A single aspartate, set in the short link between two helices, marks the middle of the site considered here on COX assembly mitochondrial protein. A tyrosine and several small residues lie around it, and glutamates project from both helices. The binder is an antibody Fv.

The target sequence is: MESVCSTAEEPKLRHVEKDILIPKIMKDKAKELCSEQVKDFTKCCKDTGFLMVIKCQKENKLLKECLTGYYSDPAFYEECKAEYLKTREEHRAAQGVPHQEHSTSS

The starting Fv is: VH: QVQLQESGPGLVKPSQTLSLTCTVSGYLSIDNKAWNWIRQHPGKGLEWIGYIVSEESIVYNPSLKSRVTISRDTSKNQFSLKLSSVTAADTAVYYCARLPPSGAYWGQGTLVTVSS VL: DVVMTQSPLSLPVTLGQPASISCRSSQSLLSKNGVNLLEWFQQRPGQSPRLLIYGASTRASGVPDRFSGSGSGTDFTLKISRVEAEDVGVYYCYQGFQLTRTFGQGTKLEIK

Here is the predicted structure of the unmutated complex.
């Protein structure tokens, strides 16, 4: 299926971008957004030490739910993809490489 | 401390274009975040209109797609809704919002009445 | 599009009694990661909607523990263990599983 430039065209992504680079951004941002859950789990682990696997299950569950909520949200993926593409275009502009994505407008 | 505020005309004539703006405060930038429009007809439920992340990432409710445009102005921390060819059926309270999981912030809503 | 169907649409309840609201989706909301992308919102009269439950079962900050959510896949339930006067309003389920978001029709909770 090749409907080139007939609709609002999504930029094509290489496999490394889809499978590695954008997911890395998602991981980093989700950790930041779940910072309260990270803090709560970390405190529990520090307070309980060796027994944290047993005693911090609630905090771990809440952290996992927060992180996986972001990982599972397609709108969050679009946010991280948009951030990645903006960074890529800024890098290409700084090096003088023509912008492949803006060719769709003209 | 994130706040969203809808603004625009409260009265629009049939066949004209409804135009609303949401101003976001409490963020450094609205760039690369999903920002939503939702409406609620009198005595009815919530209807999602669409969201914008960037000019290359916009999603519309399929039932409104032919008449709706969502845009943004990142320099003003604003995003906007235009709904063309309005009828009385478009009378509703219009909300701008950031939806879960990334947040749960709603504007206060603005009533737009479509009437001659 | 995912169709979200709530029942009942009108729910009169005696103060202090439990309430239960059902939401059924036309397709599974369970992600590959084991999270249900299902939220519950409350809209009190004259107010903007407020998040109650996310991920089908996790209470949002500041939500009383008399509210609970359960379910997975296509069948979800919001329960209020003891209804209070401040709980009057309309309750919506919401899915973020697809890019095209949808809400249920709403359940109007009233005190008998």

Every structure and outcome below comes from prediction, and none from an assay. Binder residues carry the prefix H: or L: for the heavy or light chain and are numbered sequentially along each, while target residues have no prefix. Each design is made from, and compared with, the best so far, called the baseline.

The first design, L to F at position L:37 in CDR-L1, is expected to hurt severely. The leucine rests against S72, whereas the phenylalanine variant cannot be placed reliably on the target. A rigid ring may be too bulky this close to the helix.

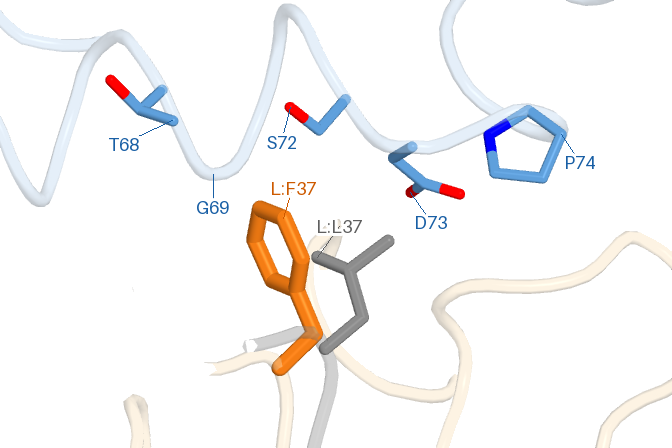
L to F at position L:37, with the old side chain in gray, the new one in orange and target residues including G69, S72 and D73 in blue. These views use one predicted model apiece and draw its polar contacts as dashes; a bond that most other predictions lack is treated as absent in the text.

Combining S to R at position H:57 in CDR-H2 with L to Y at position L:37 is also expected to hurt greatly. The baseline has a hydrogen bond from H:S57 to E78 and packing between L:L37 and S72, but the variant has no dependable pose. Crowding by a ring is again plausible, although the pair does not isolate it.

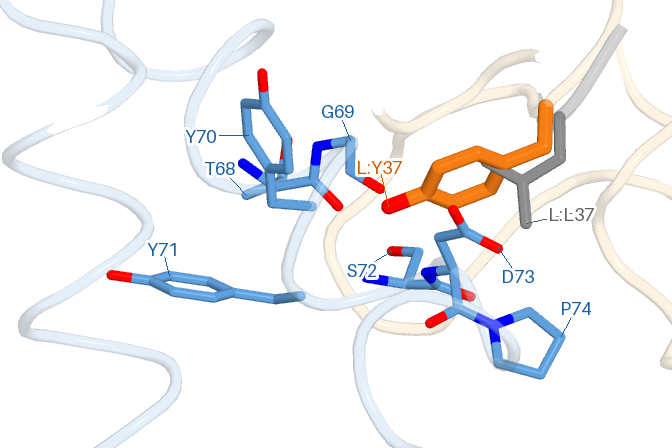
L to Y at position L:37, laid onto the earlier pose near G69, Y70 and S72.

With T to N at position L:58 in CDR-L2, little change is expected. Both side chains form a hydrogen bond to E65, so a small amide appears to serve as well as a hydroxyl. The baseline keeps its threonine.

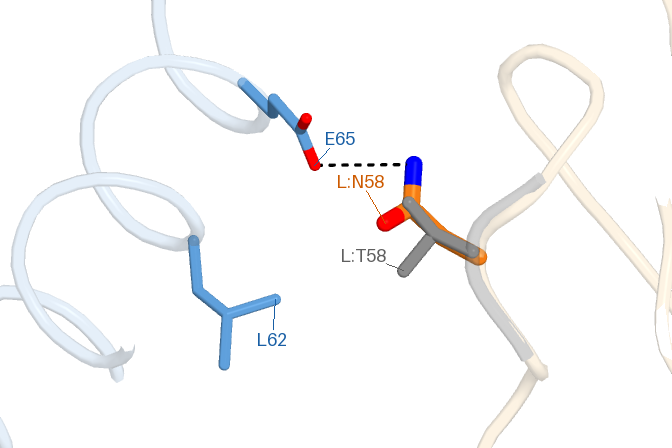
T to N at position L:58, beside L62 and E65.

Together, R to K at position H:98 in CDR-H3 and L to H at position L:37 are expected to hurt badly. The arginine forms a salt bridge with E79 and the leucine meets S72, but the placement of their replacements is uncertain. Phenylalanine, tyrosine and histidine at L:37 all accompany large losses despite differing in polarity, which points toward shape as the difficulty.

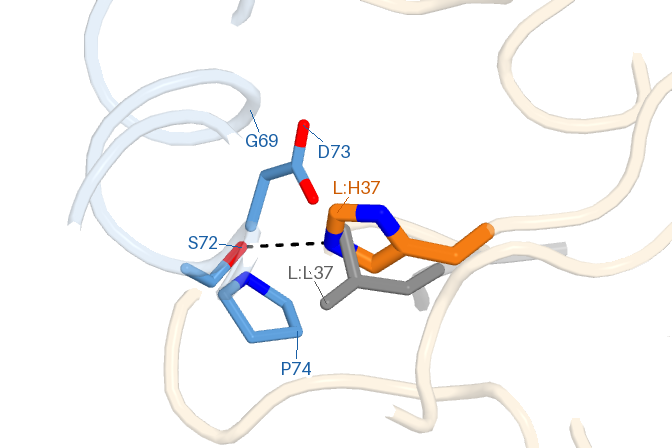
L to H at position L:37, with G69, S72, D73 and P74.

On its own, S to R at position H:57 is expected to hurt. The hydrogen bond to E78 becomes a salt bridge and the arginine lies against A82, but it also approaches the positive K81, and H:V53 loses its packing with E78. Repulsion and lost packing may outweigh the new ion pair. The loss is smaller than when L:Y37 accompanies it, further implicating that tyrosine.

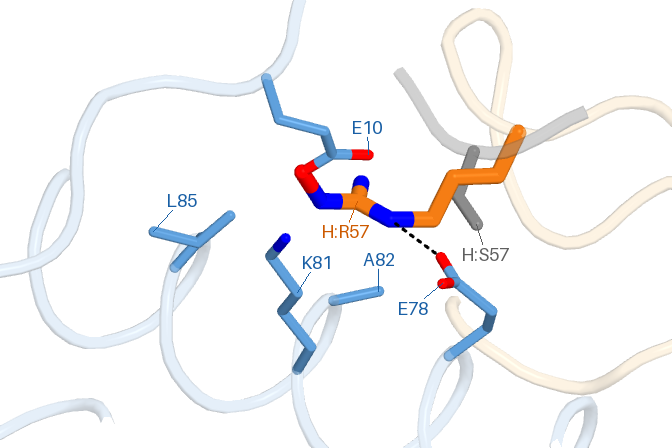
S to R at position H:57, among E78, K81 and A82.

The charge reversal K to D at position H:33 in CDR-H1 is expected to hurt sharply. The lysine sits near the target's K29, so an acid might seem a better partner, yet no trustworthy pose results. The contacts do not explain this, though a carboxylate may be unwelcome near E79.

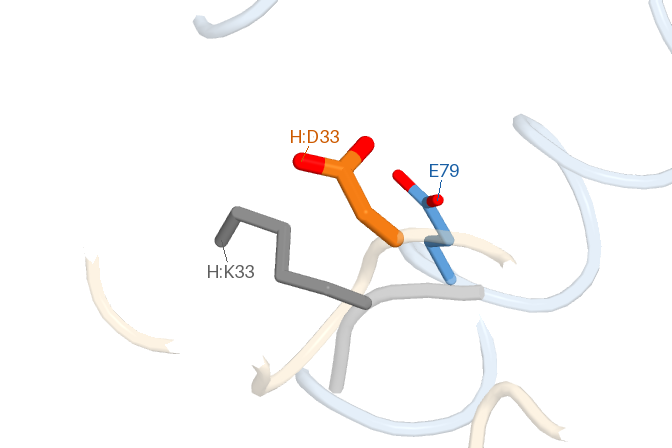
K to D at position H:33, laid onto the earlier pose beside E79.

A design pairing S to M at position H:57 with R to Q at position L:101 in CDR-L3 is expected to hurt a great deal. Methionine lacks the hydroxyl that bonds to E78, and glutamine lacks the charge that pairs L:R101 with D73. With the variant's pose uncertain and both groups changed at once, the loss cannot be assigned to either.

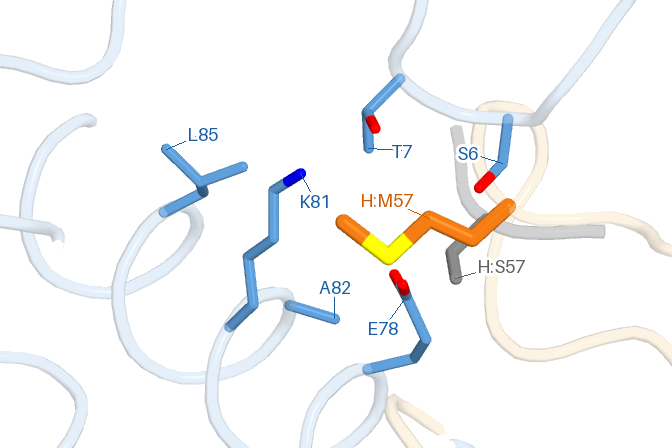
S to M at position H:57, near E78, K81, A82 and L85.

Substituting V to H at position H:53 in CDR-H2 along with T to Y at position L:58 is expected to hurt. The valine lies against E78 and E79, while the histidine meets A75, F76 and E79, and the tyrosine gives up the bond to E65 without finding a steady partner. The Fv shifts, gaining hydrogen bonds from H:S54 to E79 and from H:R98 to Y70, plus packing of H:S102 against Y70. These apparently fail to repay the loss of the salt bridge from H:D31 to K86 and of the packing of H:N32 against A82 and E83.

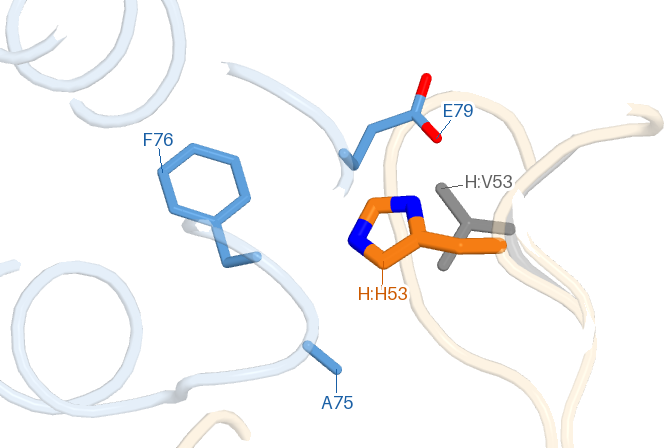
V to H at position H:53, with the old binder laid onto the new pose by A75, F76 and E79.

R to N at position H:98 is expected to hurt severely. Asparagine is short and neutral, so it cannot reproduce the salt bridge to E79, and the Fv no longer has a well-defined position on the target.

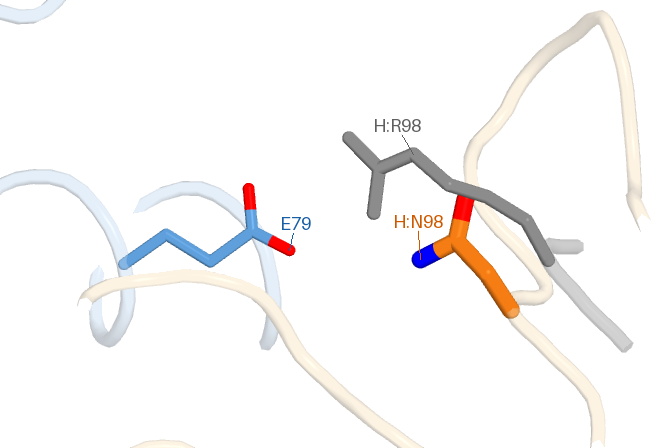
R to N at position H:98, with E79.

Taken alone, R to K at position H:98 is expected to hurt as well, though less. Lysine keeps the salt bridge to E79. The order of arginine, lysine and asparagine suggests that charge matters and that the guanidinium group adds something, perhaps reach or hydrogen-bond geometry.

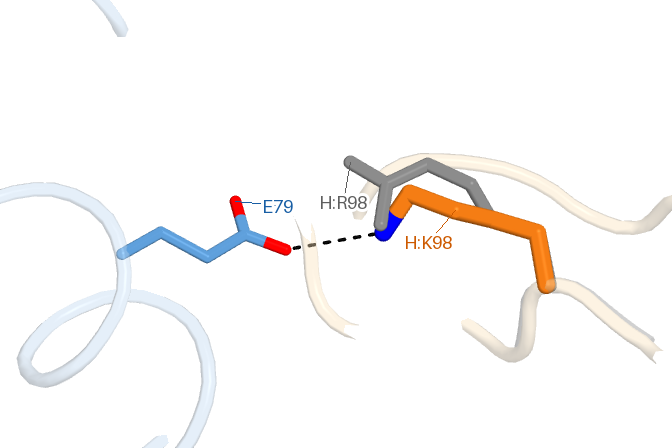
R to K at position H:98, with E79.

For Y to I at position H:51 in CDR-H2 with R to F at position L:101, the expected effect is neutral. Isoleucine only grazes A75, where the tyrosine is packed, and phenylalanine exchanges the D73 salt bridge for packing against P74 and A75. The bond from L:T58 to E65 also disappears. Nonpolar contact may compensate, so the D73 salt bridge seems replaceable in this setting. The starting Fv remains the baseline.

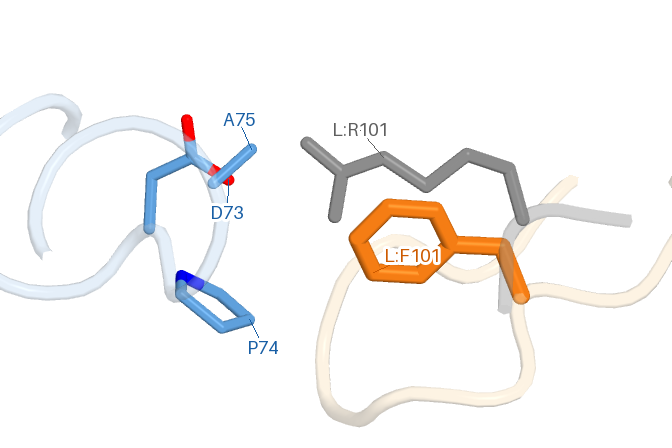
R to F at position L:101, beside D73, P74 and A75.

S to N at position H:102 in CDR-H3, made with Q to T at position L:98 in CDR-L3, is expected to help. The serine only brushes Y70, D73, F76 and E79, whereas the larger asparagine settles against C66 and Y70. Position L:98 stays in marginal contact with P74. The heavy-chain substitution is the more visible change, but neither is tested alone, and both enter the baseline.

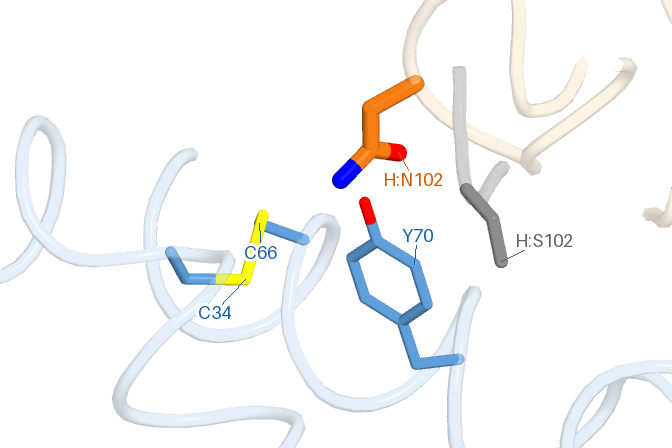
S to N at position H:102, with the old binder laid onto the new pose near C34, C66 and Y70.

On that background, L to S at position L:99 in CDR-L3 is expected to help further. The leucine presses on P74, which the serine scarcely reaches. Elsewhere H:S57 gains packing with E78 and L:N33 forms hydrogen bonds with T68 and, through backbone, with K64, while H:N32 leaves E83 and L:S31 loses its bond to S72. A smaller side chain may let the other loops settle more favorably, and the serine is carried forward.

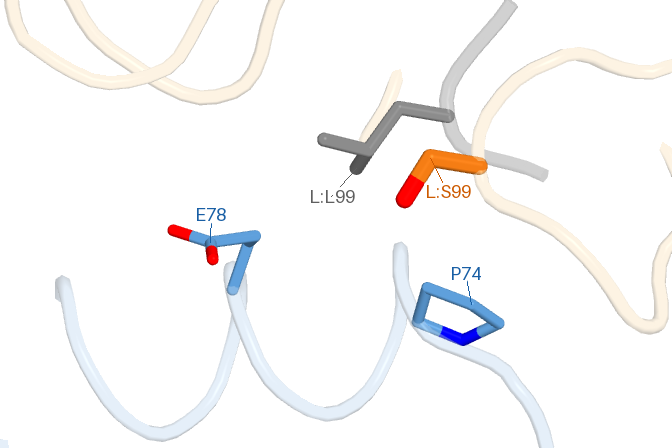
L to S at position L:99, with P74 and E78.

Next, G to R at position H:103 in CDR-H3 is expected to help. Glycine has no lasting contact, but arginine reaches the backbone of the target's L33 and forms a hydrogen bond, plausibly extending the interface. H:P100 now lies against Y70, and the contacts of H:N32 with E83 and L:S31 with S72 return, while those just gained by H:S57 and L:N33 lapse. This design becomes the baseline.

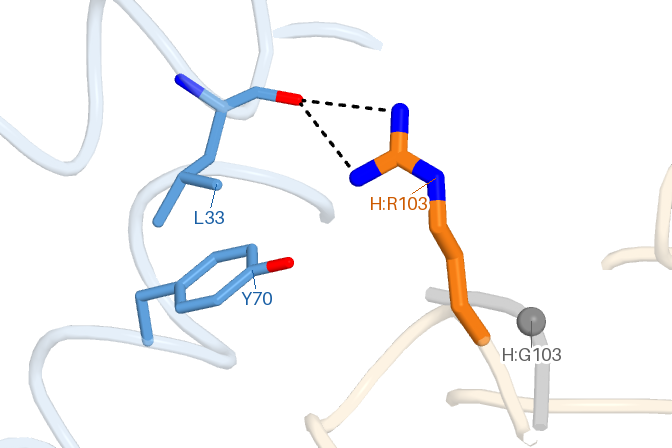
G to R at position H:103, with target residues L33 and Y70.

D to E at position H:31 in CDR-H1 is expected to make little difference. Either acid forms the salt bridge with K86, so the extra length seems to add nothing, and aspartate stays.

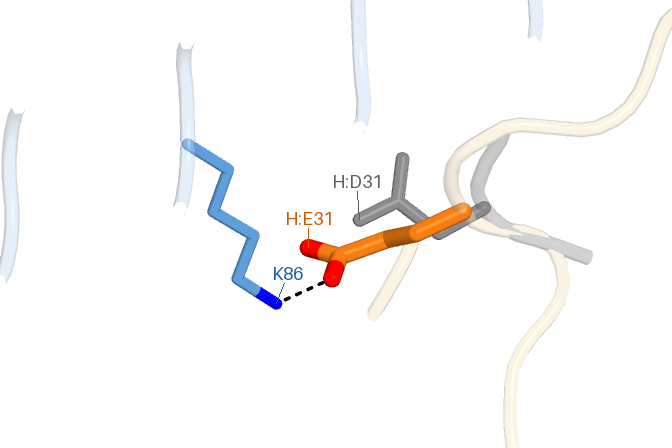
D to E at position H:31, beside K86.

No appreciable change is expected from F to L at position L:97 in CDR-L3. Phenylalanine skims P74 and leucine skims S72 and P74, which suggests that neither contributes much directly. The substitution is not kept.

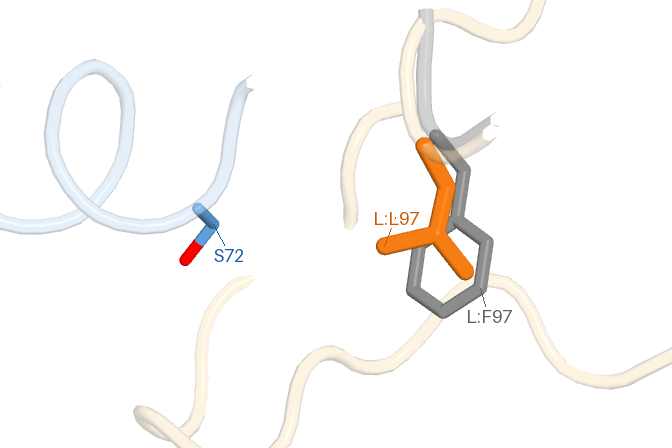
F to L at position L:97, near S72.

E to M at position H:55 in CDR-H2 is expected neither to help nor to hurt. Neither side chain engages the target consistently, which probably explains why losing the charge matters so little, and the baseline stands.

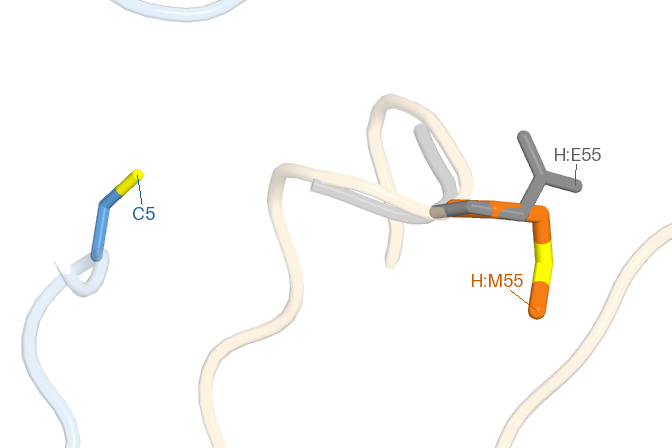
E to M at position H:55, with the target's C5.

Joining E to W at position H:55 with V to R at position L:35 in CDR-L1 is expected to be about neutral. Tryptophan likewise finds no steady partner. Where valine rests on T68, arginine lies along E65, T68 and G69 and bonds to the E65 backbone. However, H:N102 moves its hydrogen bond from Y70 to the C66 backbone, and H:P100 loses its packing with Y70. Gains in one loop may cancel losses in another, and neither substitution is retained.

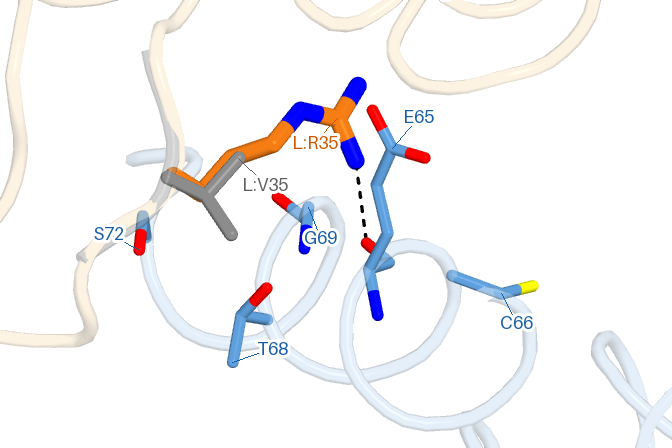
V to R at position L:35, alongside E65, T68 and G69.

The best design overall is therefore the one that introduces H:R103 on top of H:N102, L:T98 and L:S99. It is predicted to be far better than the starting Fv, with a confidently modelled interface.

Its sequence is: VH: QVQLQESGPGLVKPSQTLSLTCTVSGYLSIDNKAWNWIRQHPGKGLEWIGYIVSEESIVYNPSLKSRVTISRDTSKNQFSLKLSSVTAADTAVYYCARLPPNRAYWGQGTLVTVSS VL: DVVMTQSPLSLPVTLGQPASISCRSSQSLLSKNGVNLLEWFQQRPGQSPRLLIYGASTRASGVPDRFSGSGSGTDFTLKISRVEAEDVGVYYCYQGFTSTRTFGQGTKLEIK

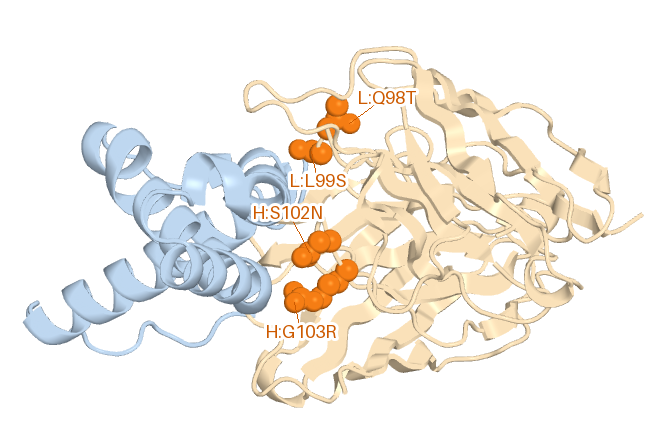
The final complex, with the target in pale blue, the binder in pale orange and the side chains that differ from the start as orange spheres.

The predictions favor a binder that meets E79 with arginine at H:98 and covers Y70 with CDR-H3, using prolines at H:100 and H:101 and asparagine at H:102, while arginine at H:103 reaches the backbone of the target's L33. Around this core they favor serine at H:57 for E78, leucine at L:37 against G69 and S72, and a small residue at L:99 beside P74. They accept either acid at H:31 for K86, and threonine or asparagine at L:58 for E65. Arginine at L:101 pairs with D73, although phenylalanine is tolerated there alongside isoleucine at H:51, and H:55 and L:97 appear indifferent to the substitutions tried. They disfavor rings at L:37, aspartate at H:33, arginine at H:57 near K81 and shorter side chains at H:98, and they give no assurance that a new contact helps when it displaces an existing one.